# Designing a minibinder for a PIN domain-containing protein

The target is a PIN domain-containing protein from Bacillota.

Target sequence: MRKKKRSLLILDANVLIDFCVTDISLLSLICNYVGQIYLPTPIFNEVSEINEDYCNESGIKLVEPELEQVALAVKEELSSLSFEDKLCLIMAKQNGWTCVTNDKPLRQKCEAEGVPLIWGVELICILVESGGLPAREARDVIIEIQNSNPKYITGAIVTRAFKRLGIKS

Starting minibinder: MSKKELKKKFKLGSKESKRFFVFLAKEMNKNIKESGLTYEEFLDEVGGELSKDPEFKKFKKRFLEILKK

Folding the sequences together gives this model.
């Protein structure tokens, strides 16, 4: 294929906040160069850094969960995840979306259920590879994300990202 | 969303009903284990006067059917 297939993405709240805090233009760039971001309204309501006008202008699609999705999120076998993380899993699985998350329990459930997943920093790498962000700027973005979220963004994750982008560490 | 707004506009599938379902599910996810209530009892408690509404009863029936699976 000479033309990249557009990704269909759902971001958890933590990744969304990481991007918004670092550079709010990242979400718009991802929508333009990588693919469609779907944002469940319960997650949107938790992120004060963006509003509905910004979503419309950036190309982010706000989605209301259906009754079935909401009910499934309550079931006891998923109780190890927050309600919002359960929605990410359920909606990604039912729609064939890629889940973008750094949260280990959510990642383990995605793997167990065959839901495509990537790390938040990996999405930055994909943005660079798609021509939406220069690698030098991505280095600064990745470092800043790590600094604001060191518990979830380990040195190993950053090292793999820099290697992927050909950036000396 | 107020109970008054829900009573005026509650129809299964509407935007208002979907927002209410999200509210119920978040409360249930947070509190059901410690509450000692069944799913049905919890829905009736949070629904209050809406529990008498035919559209709410349809929602409750469908919601409980999904939880059984």
């Amino acid at each position: 294929m000479r033309k990249k297939k557009r990704s269909l993405l759902i971001l958890d709240a933590n990744v969304l906040i990481d991007f918004c805090v670092t550079d709010i233009s990242l979400l718009s760039l991802i929508c333009n160069y990588v693919g469609q971001i779907y944002l469940p309204t319960p997650i949107f309501n938790e992120v004060s850094e963006i509003n509905e006008d910004y979503c419309n202008e950036s190309g982010i699609k706000l989605v209301e969960p259906e009754l079935e999705q909401v009910a499934l999120a309550v079931k006891e076998e998923l109780s190890s995840l927050s309600f919002e993380d359960k929605l990410c899993l359920i909606m990604a699985k039912q729609n064939g979306w890629t889940c973008v998350t750094n949260d280990k329990p959510l990642r383990q459930k995605c793997e167990a259920e065959g839901v495509p997943l990537i790390w938040g920093v990996e999405l930055i790498c994909i943005l660079v590879e798609s021509g939406g962000l220069p690698a030098r700027e991505a280095r600064d973005v990745i470092i800043e994300i790590q600094n604001s979220n060191p518990k979830y963004i380990t040195g190993a994750i950053v090292t793999r990202a820099f290697k992927r982008l050909g950036i000396k560490s | 969303m107020s109970k008054k707004e829900l009573k005026k506009k509650f129809k299964l599938g509407s935007k208002e009903s979907k927002r209410f379902f999200v509210f119920l599910a978040k409360e249930m996810n947070k509190n059901i284990k410690e509450s000692g209530l069944t799913y049905e009892e919890f829905l009736d408690e949070v629904g209050g006067e809406l529990s008498k509404d035919p559209e709410f009863k349809k929602f409750k029936k469908r919601f409980l059917e999904i939880l059984k699976k």

Every structure and outcome here is computed, so each verdict is a prediction rather than a measurement.

## A25G and M28Q

Is complex formation with the target favoured or disfavoured by A25G together with M28Q?

Prediction: Disfavoured, compared with the starting design.

Both positions lie in the binder's second helix, where A25 rests against target F83 and M28 against target V74. With glycine and glutamine there, the variant cannot be placed on the target with confidence. Both changes reduce hydrophobic surface, but their effects cannot be separated here. The starting design remains the template, the best design so far, on which each new variant is built.

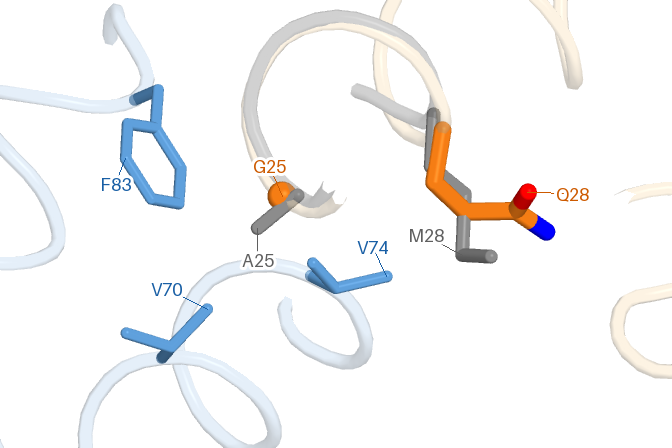
A25G and M28Q near target V70, V74 and F83, with old side chains in gray, new ones in orange and target residues in blue. Dashes in these pictures mark polar contacts in a single prediction; only those that persist from model to model count as bonds in the text.

## R19Q

Does the R19Q variant lose affinity for the target?

Prediction: No, affinity is preserved.

Binder R19, also in helix 2, only grazes target E64, and glutamine does the same. The positive charge apparently adds little here, despite the acidic neighbour. The template is unchanged.

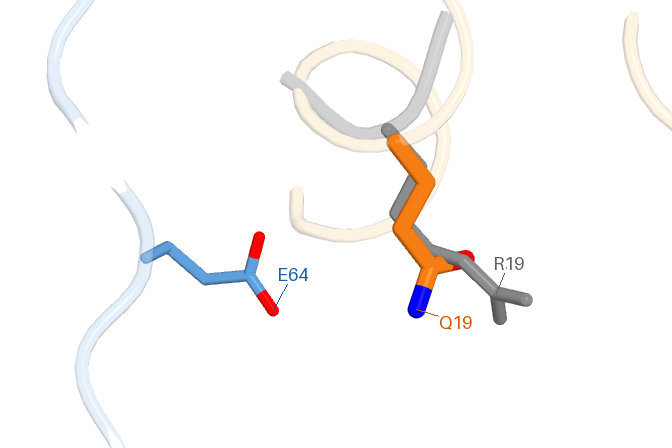
R19Q beside target E64.

## V22Y

Imagine a binder that differs from the template only by V22Y. How would its affinity compare?

Prediction: Higher affinity than the template.

In helix 2, binder V22 sits against target P42, P65 and F83. Tyrosine keeps both proline contacts and adds hydrogen bonds to target T41 and E64. A ring that can lie against prolines while offering a hydroxyl plausibly suits this partly polar patch. The variant comes out ahead even though binder K18 loses its salt bridge to target E66 and binder L67 leaves target V74 and K75. V22Y joins the template.

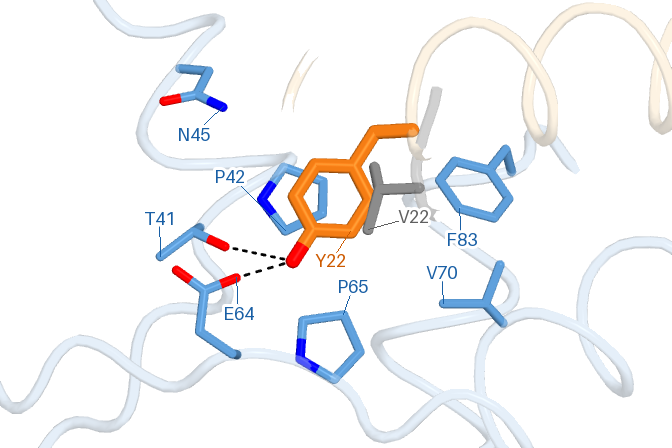
V22Y among target T41, P42, N45, E64, P65, V70 and F83.

## R19N

For the R19N variant, in which direction does binding move, if at all?

Prediction: It moves in neither direction.

In the current template, binder R19 lies against target N45 and hydrogen bonds to it. The shorter asparagine keeps the bond and gives up the packing, again suggesting that arginine's length and charge are dispensable. The template keeps R19.

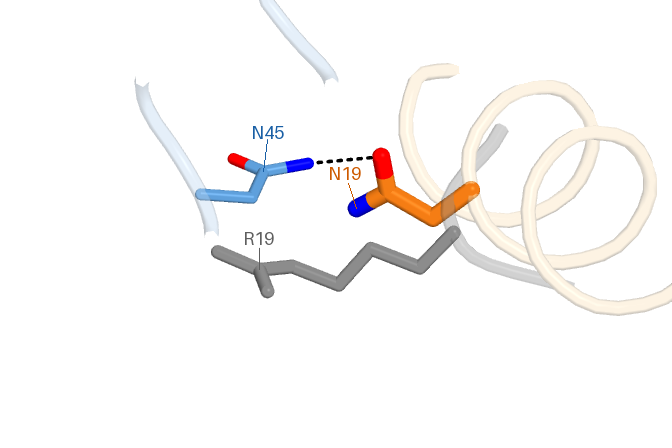
R19N beside target N45.

## K18S

Would you expect K18S to help this binder engage the target?

Prediction: No, it should hinder engagement.

Binder K18, in helix 2, just brushes target E64, and serine makes no lasting contact. So faint a contact hardly explains the result. One possibility is that lysine supplies a longer-range attraction to target E64 and E66, the latter its salt-bridge partner in the starting design. K18 stays.

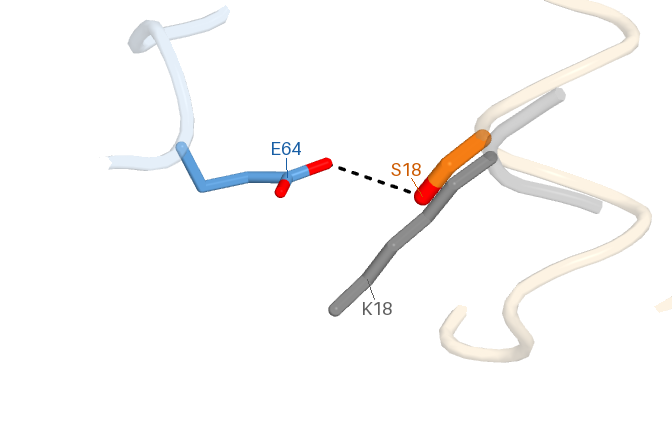
K18S near target E64.

## A25M and I32K

Do A25M and I32K together favour or disfavour complex formation?

Prediction: They strongly disfavour it.

Binder A25 sits against target F83, while I32, further along helix 2, has no consistent contact with the target. The variant yields no reliable bound structure. Methionine may be too large for alanine's space, or lysine may disturb the binder's own packing, but the pair does not tell us which. Neither is kept.

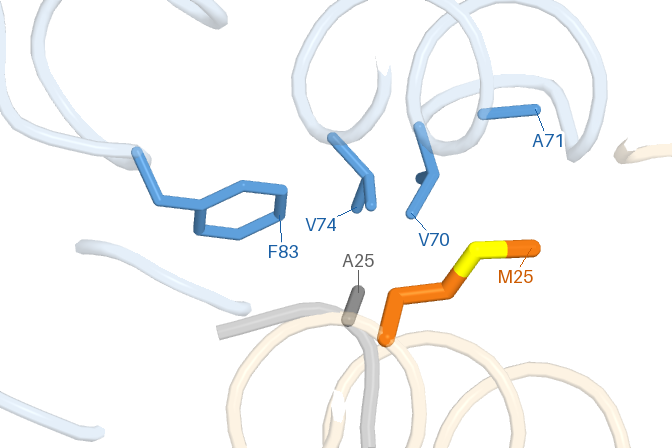
A25M near target V70, A71, V74 and F83.

## Y22H and K26Y

Does the variant carrying Y22H and K26Y lose affinity?

Prediction: Yes, affinity is lost.

Histidine at binder position 22 touches target P42, E64, P65 and V70 but lacks tyrosine's hydrogen bonds to T41 and E64. One helical turn away, tyrosine at 26 still lies against target F83 and E84 but cannot replace lysine's salt bridges to E46 and E84. Both changes retain packing while giving up polar interactions, and either could account for the decline. The template keeps Y22 and K26.

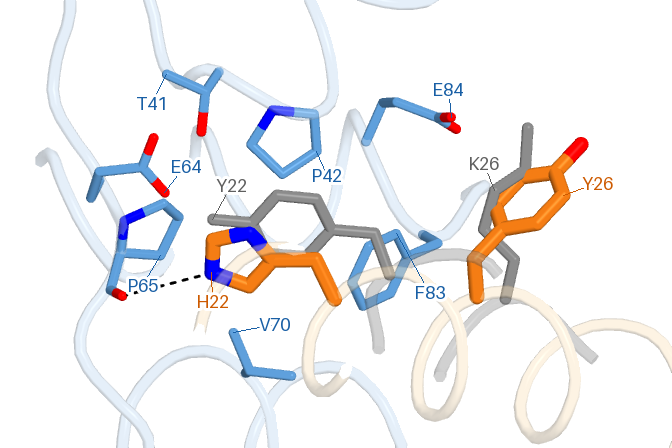
Y22H and K26Y with target T41, P42, E64, P65, V70, F83 and E84.

## N29L

Suppose N29L is the only difference from the template. How does affinity compare?

Prediction: It is lower than the template's.

Binder N29, in helix 2, contacts target F83 and K86 and hydrogen bonds to that lysine. Leucine settles against target V74 and F83 but has no side-chain group that can accept the bond. Binder Y22 also loses its hydrogen bond to target E64. Extra hydrophobic contact seems a poor trade for a polar partner to K86, and N29 stays.

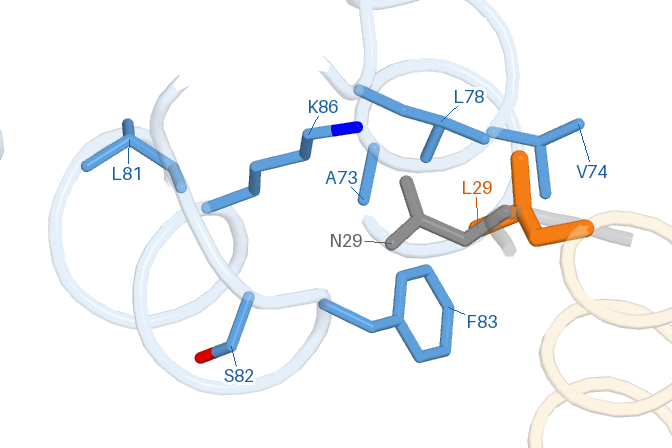
N29L among target A73, V74, L78, L81, S82, F83 and K86.

## R19Q and I66V

With R19Q and I66V together, which way does binding go, if it moves?

Prediction: Upward; binding improves.

Glutamine at binder position 19 gives up arginine's hydrogen bond to target N45 and only skims that residue. In helix 4, valine at 66 touches the same target residues as isoleucine did: L67, E68 and A71. The contacts offer no clear explanation. R19Q made little difference to the starting design, which hints at a better fit for the smaller valine, but I66V is not tested alone. Both changes enter the template.

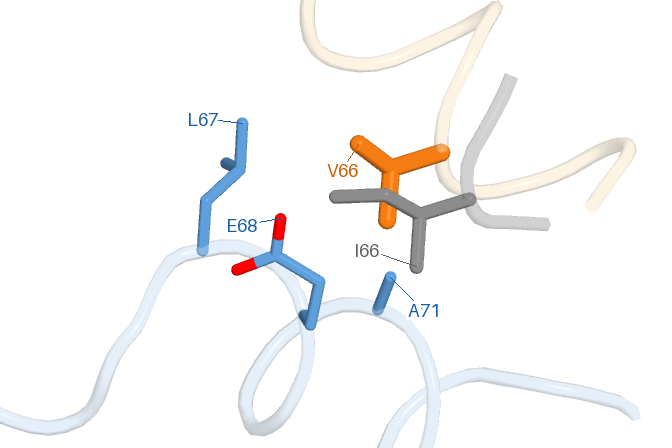
I66V against target L67, E68 and A71.

## F21A

Should F21A help the binder engage the target?

Prediction: Yes, it should help.

Binder F21, in helix 2, lies against target L67 and V70, whereas alanine reaches only L67. The surroundings rearrange too. Binder K18 now meets target E64 and regains its salt bridge to E66, while binder Y22 moves onto target V70, losing its contact with P65 and its hydrogen bond to E64. Removing the ring may let the helix seat more comfortably. F21A is carried forward.

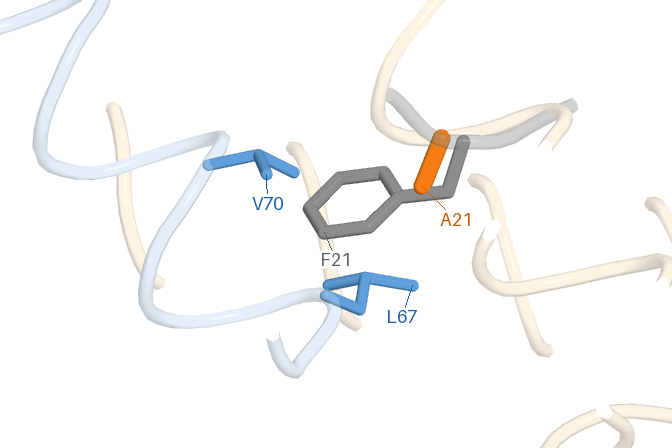
F21A near target L67 and V70, with the old binder laid onto the new pose.

## N29E

Is complex formation favoured or disfavoured by N29E?

Prediction: Neither; formation is essentially unaffected.

Glutamate keeps the contact that binder N29 makes with target F83 and turns the hydrogen bond to target K86 into a salt bridge. Taken with N29L, this suggests that a polar partner for K86 matters more than a charged one. The template keeps N29.

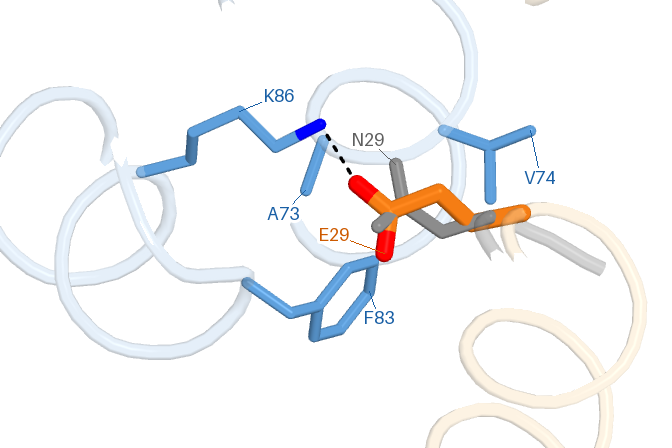
N29E with target A73, V74, F83 and K86.

## N29L and V66I

Does combining N29L with V66I cost the binder affinity?

Prediction: Yes, affinity drops.

Leucine at binder position 29 keeps the contact with target F83 but again forfeits the hydrogen bond to K86. Isoleucine at 66 adds target L67 to valine's contacts with E68, A71 and L72. Meanwhile, binder Y22 and A25 lose touch with target V70, and binder M28 with target V74. N29L was unfavourable alone on an earlier template, so the share due to V66I is unclear. Neither is adopted.

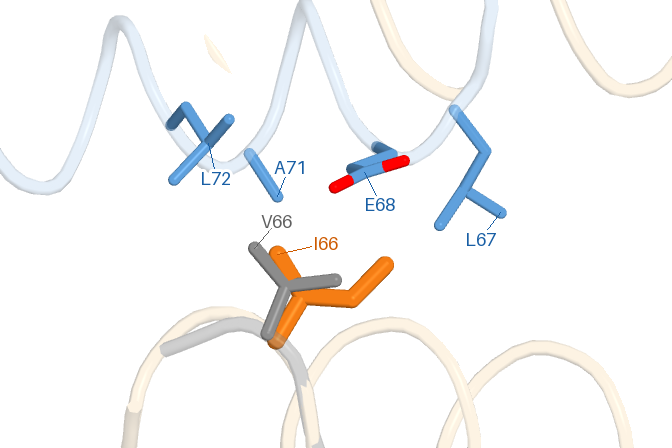
V66I against target L67, E68, A71 and L72.

## A25G

Picture the template with A25G and nothing else changed. How would its affinity compare?

Prediction: It would be higher.

Binder A25 presses on target V70 and F83, while glycine only brushes V70, V74 and F83. Target V70 gains a contact with binder F63 and loses one with binder Y22. Glycine usually destabilises a helix, but here the missing methyl may ease a tight fit. This casts suspicion on M28Q in the earlier pairing with A25G, although that template was different. A25G joins the template.

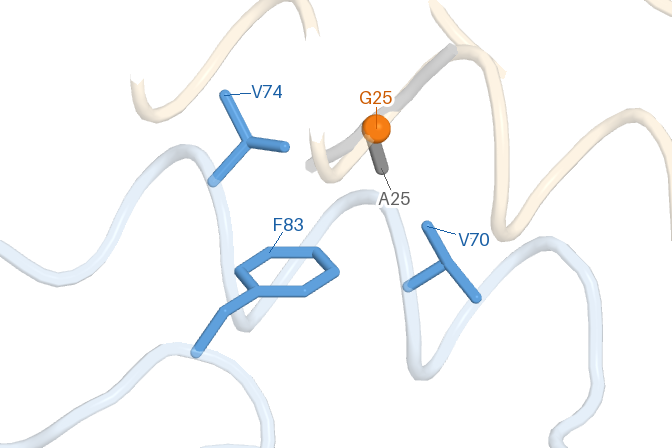
A25G facing target V70, V74 and F83.

## E34K

In which direction, if any, does E34K shift binding?

Prediction: There is no real shift.

Binder position 34, in helix 2, has no lasting contact with the target as either glutamate or lysine. That probably explains why even a charge reversal is tolerated. The template keeps E34.

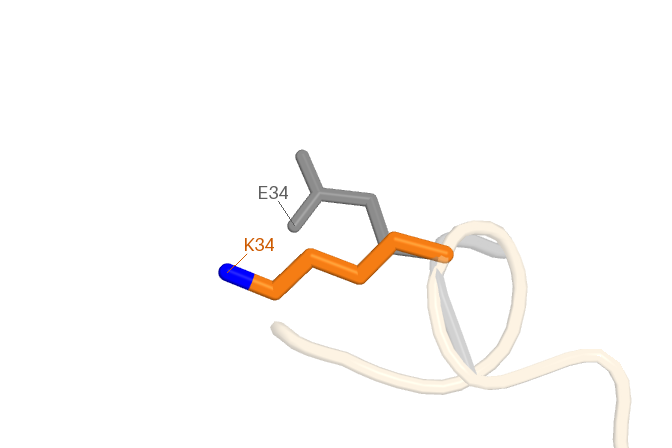
E34K, with no target residue close enough to be drawn.

## Y39F

Would you expect Y39F to improve engagement with the target?

Prediction: No, it should weaken engagement.

Binder Y39, in helix 3, lightly touches target V74. Phenylalanine sits more firmly against that valine, and new contacts appear elsewhere, so the interface contacts do not explain the decline. The lost hydroxyl might have a role within the binder itself. Y39 stays.

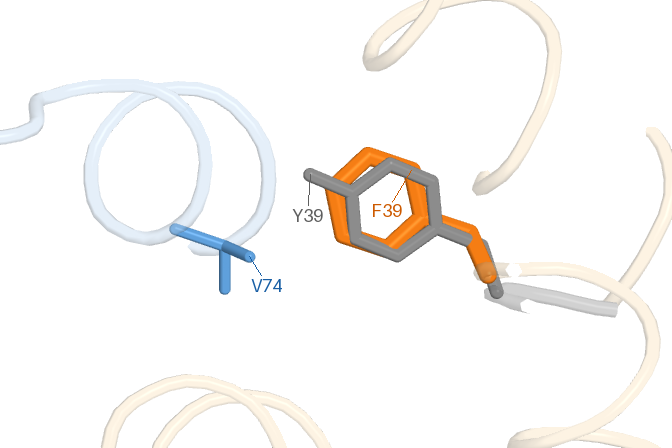
Y39F beside target V74.

## Q19Y

Does Q19Y favour or disfavour formation of the complex?

Prediction: It strongly disfavours it.

Like binder Q19, tyrosine only grazes target E64, and binder K26 even gains a salt bridge to target E46. Nothing in these contacts accounts for so large a drop. Arginine, asparagine and glutamine have all been tolerated here, so a rigid aromatic ring may be the difficulty. The template keeps Q19.

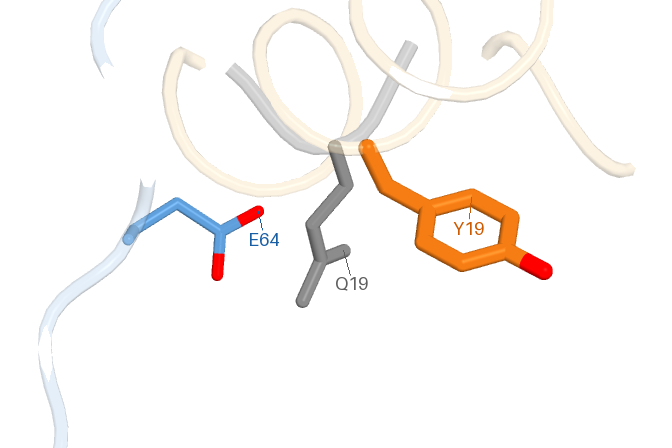
Q19Y near target E64.

## V66T

Does the V66T variant give up affinity for the target?

Prediction: Yes, it loses affinity.

Binder V66 nestles against target E68, A71 and L72. Threonine has nearly the same shape, with a hydroxyl in place of one methyl, and it keeps the first two contacts but loses L72. A polar group probably suits this largely hydrophobic spot less well. V66 stays.

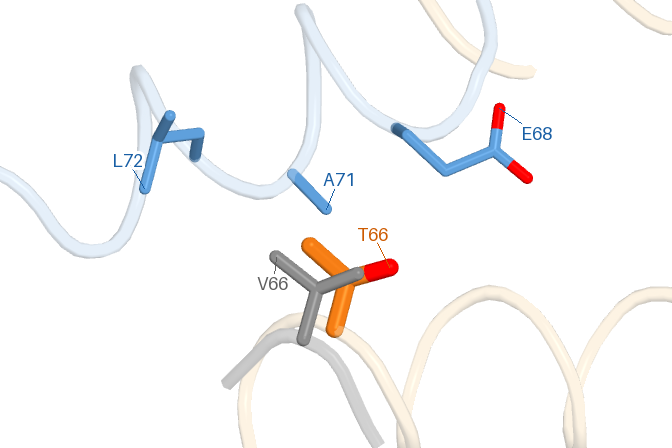
V66T with target E68, A71 and L72.

## The resulting design

The best design carries R19Q, F21A, V22Y, A25G and I66V. It is predicted to bind far better than the starting minibinder, and its interface is modelled with confidence.

Final sequence: MSKKELKKKFKLGSKESKQFAYFLGKEMNKNIKESGLTYEEFLDEVGGELSKDPEFKKFKKRFLEVLKK

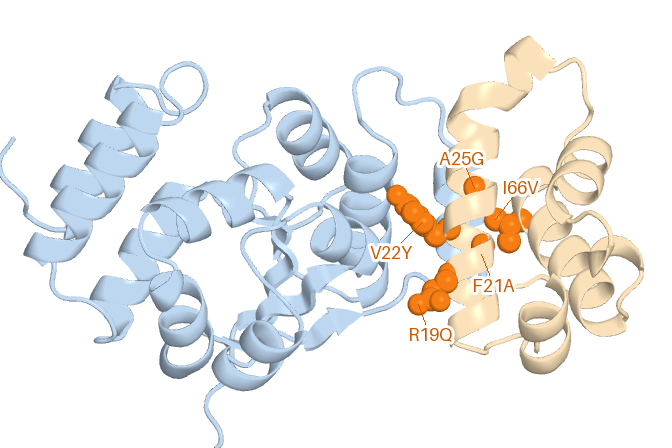
The whole final complex, with the target in pale blue, the binder in pale orange and side chains that differ from the start as orange spheres.

## What this target wants from a binder

The predictions favour hydrophobic cover for the target helix bearing L67, V70, A71, L72 and V74. Binder F59, F63, V66 and L67 supply it from helix 4, and M28 from helix 2. Of these, only position 66 is varied alone, and there valine is preferred to polar threonine.

Along binder helix 2, the predictions favour small residues at 21 and 25 and tyrosine at 22. In the final model, that tyrosine lies against target P42, F83 and L87 and hydrogen bonds to E84, so its partners have shifted along the way. Around this core, polar side chains match the target's charges: binder K18 pairs with target E66, K26 with target E84, and R62 with target E68. Position 29 does best with a partner for target K86, either asparagine or glutamate.

The single changes predicted to hurt binding are serine at binder position 18, leucine at 29, phenylalanine at 39, threonine at 66 and especially tyrosine at 19. The pairs A25M with I32K and Y22H with K26Y are also best avoided, though neither result can be pinned on one change. Throughout, extra contact is an unreliable guide, and the predicted gains from F21A and A25G both come from taking atoms away.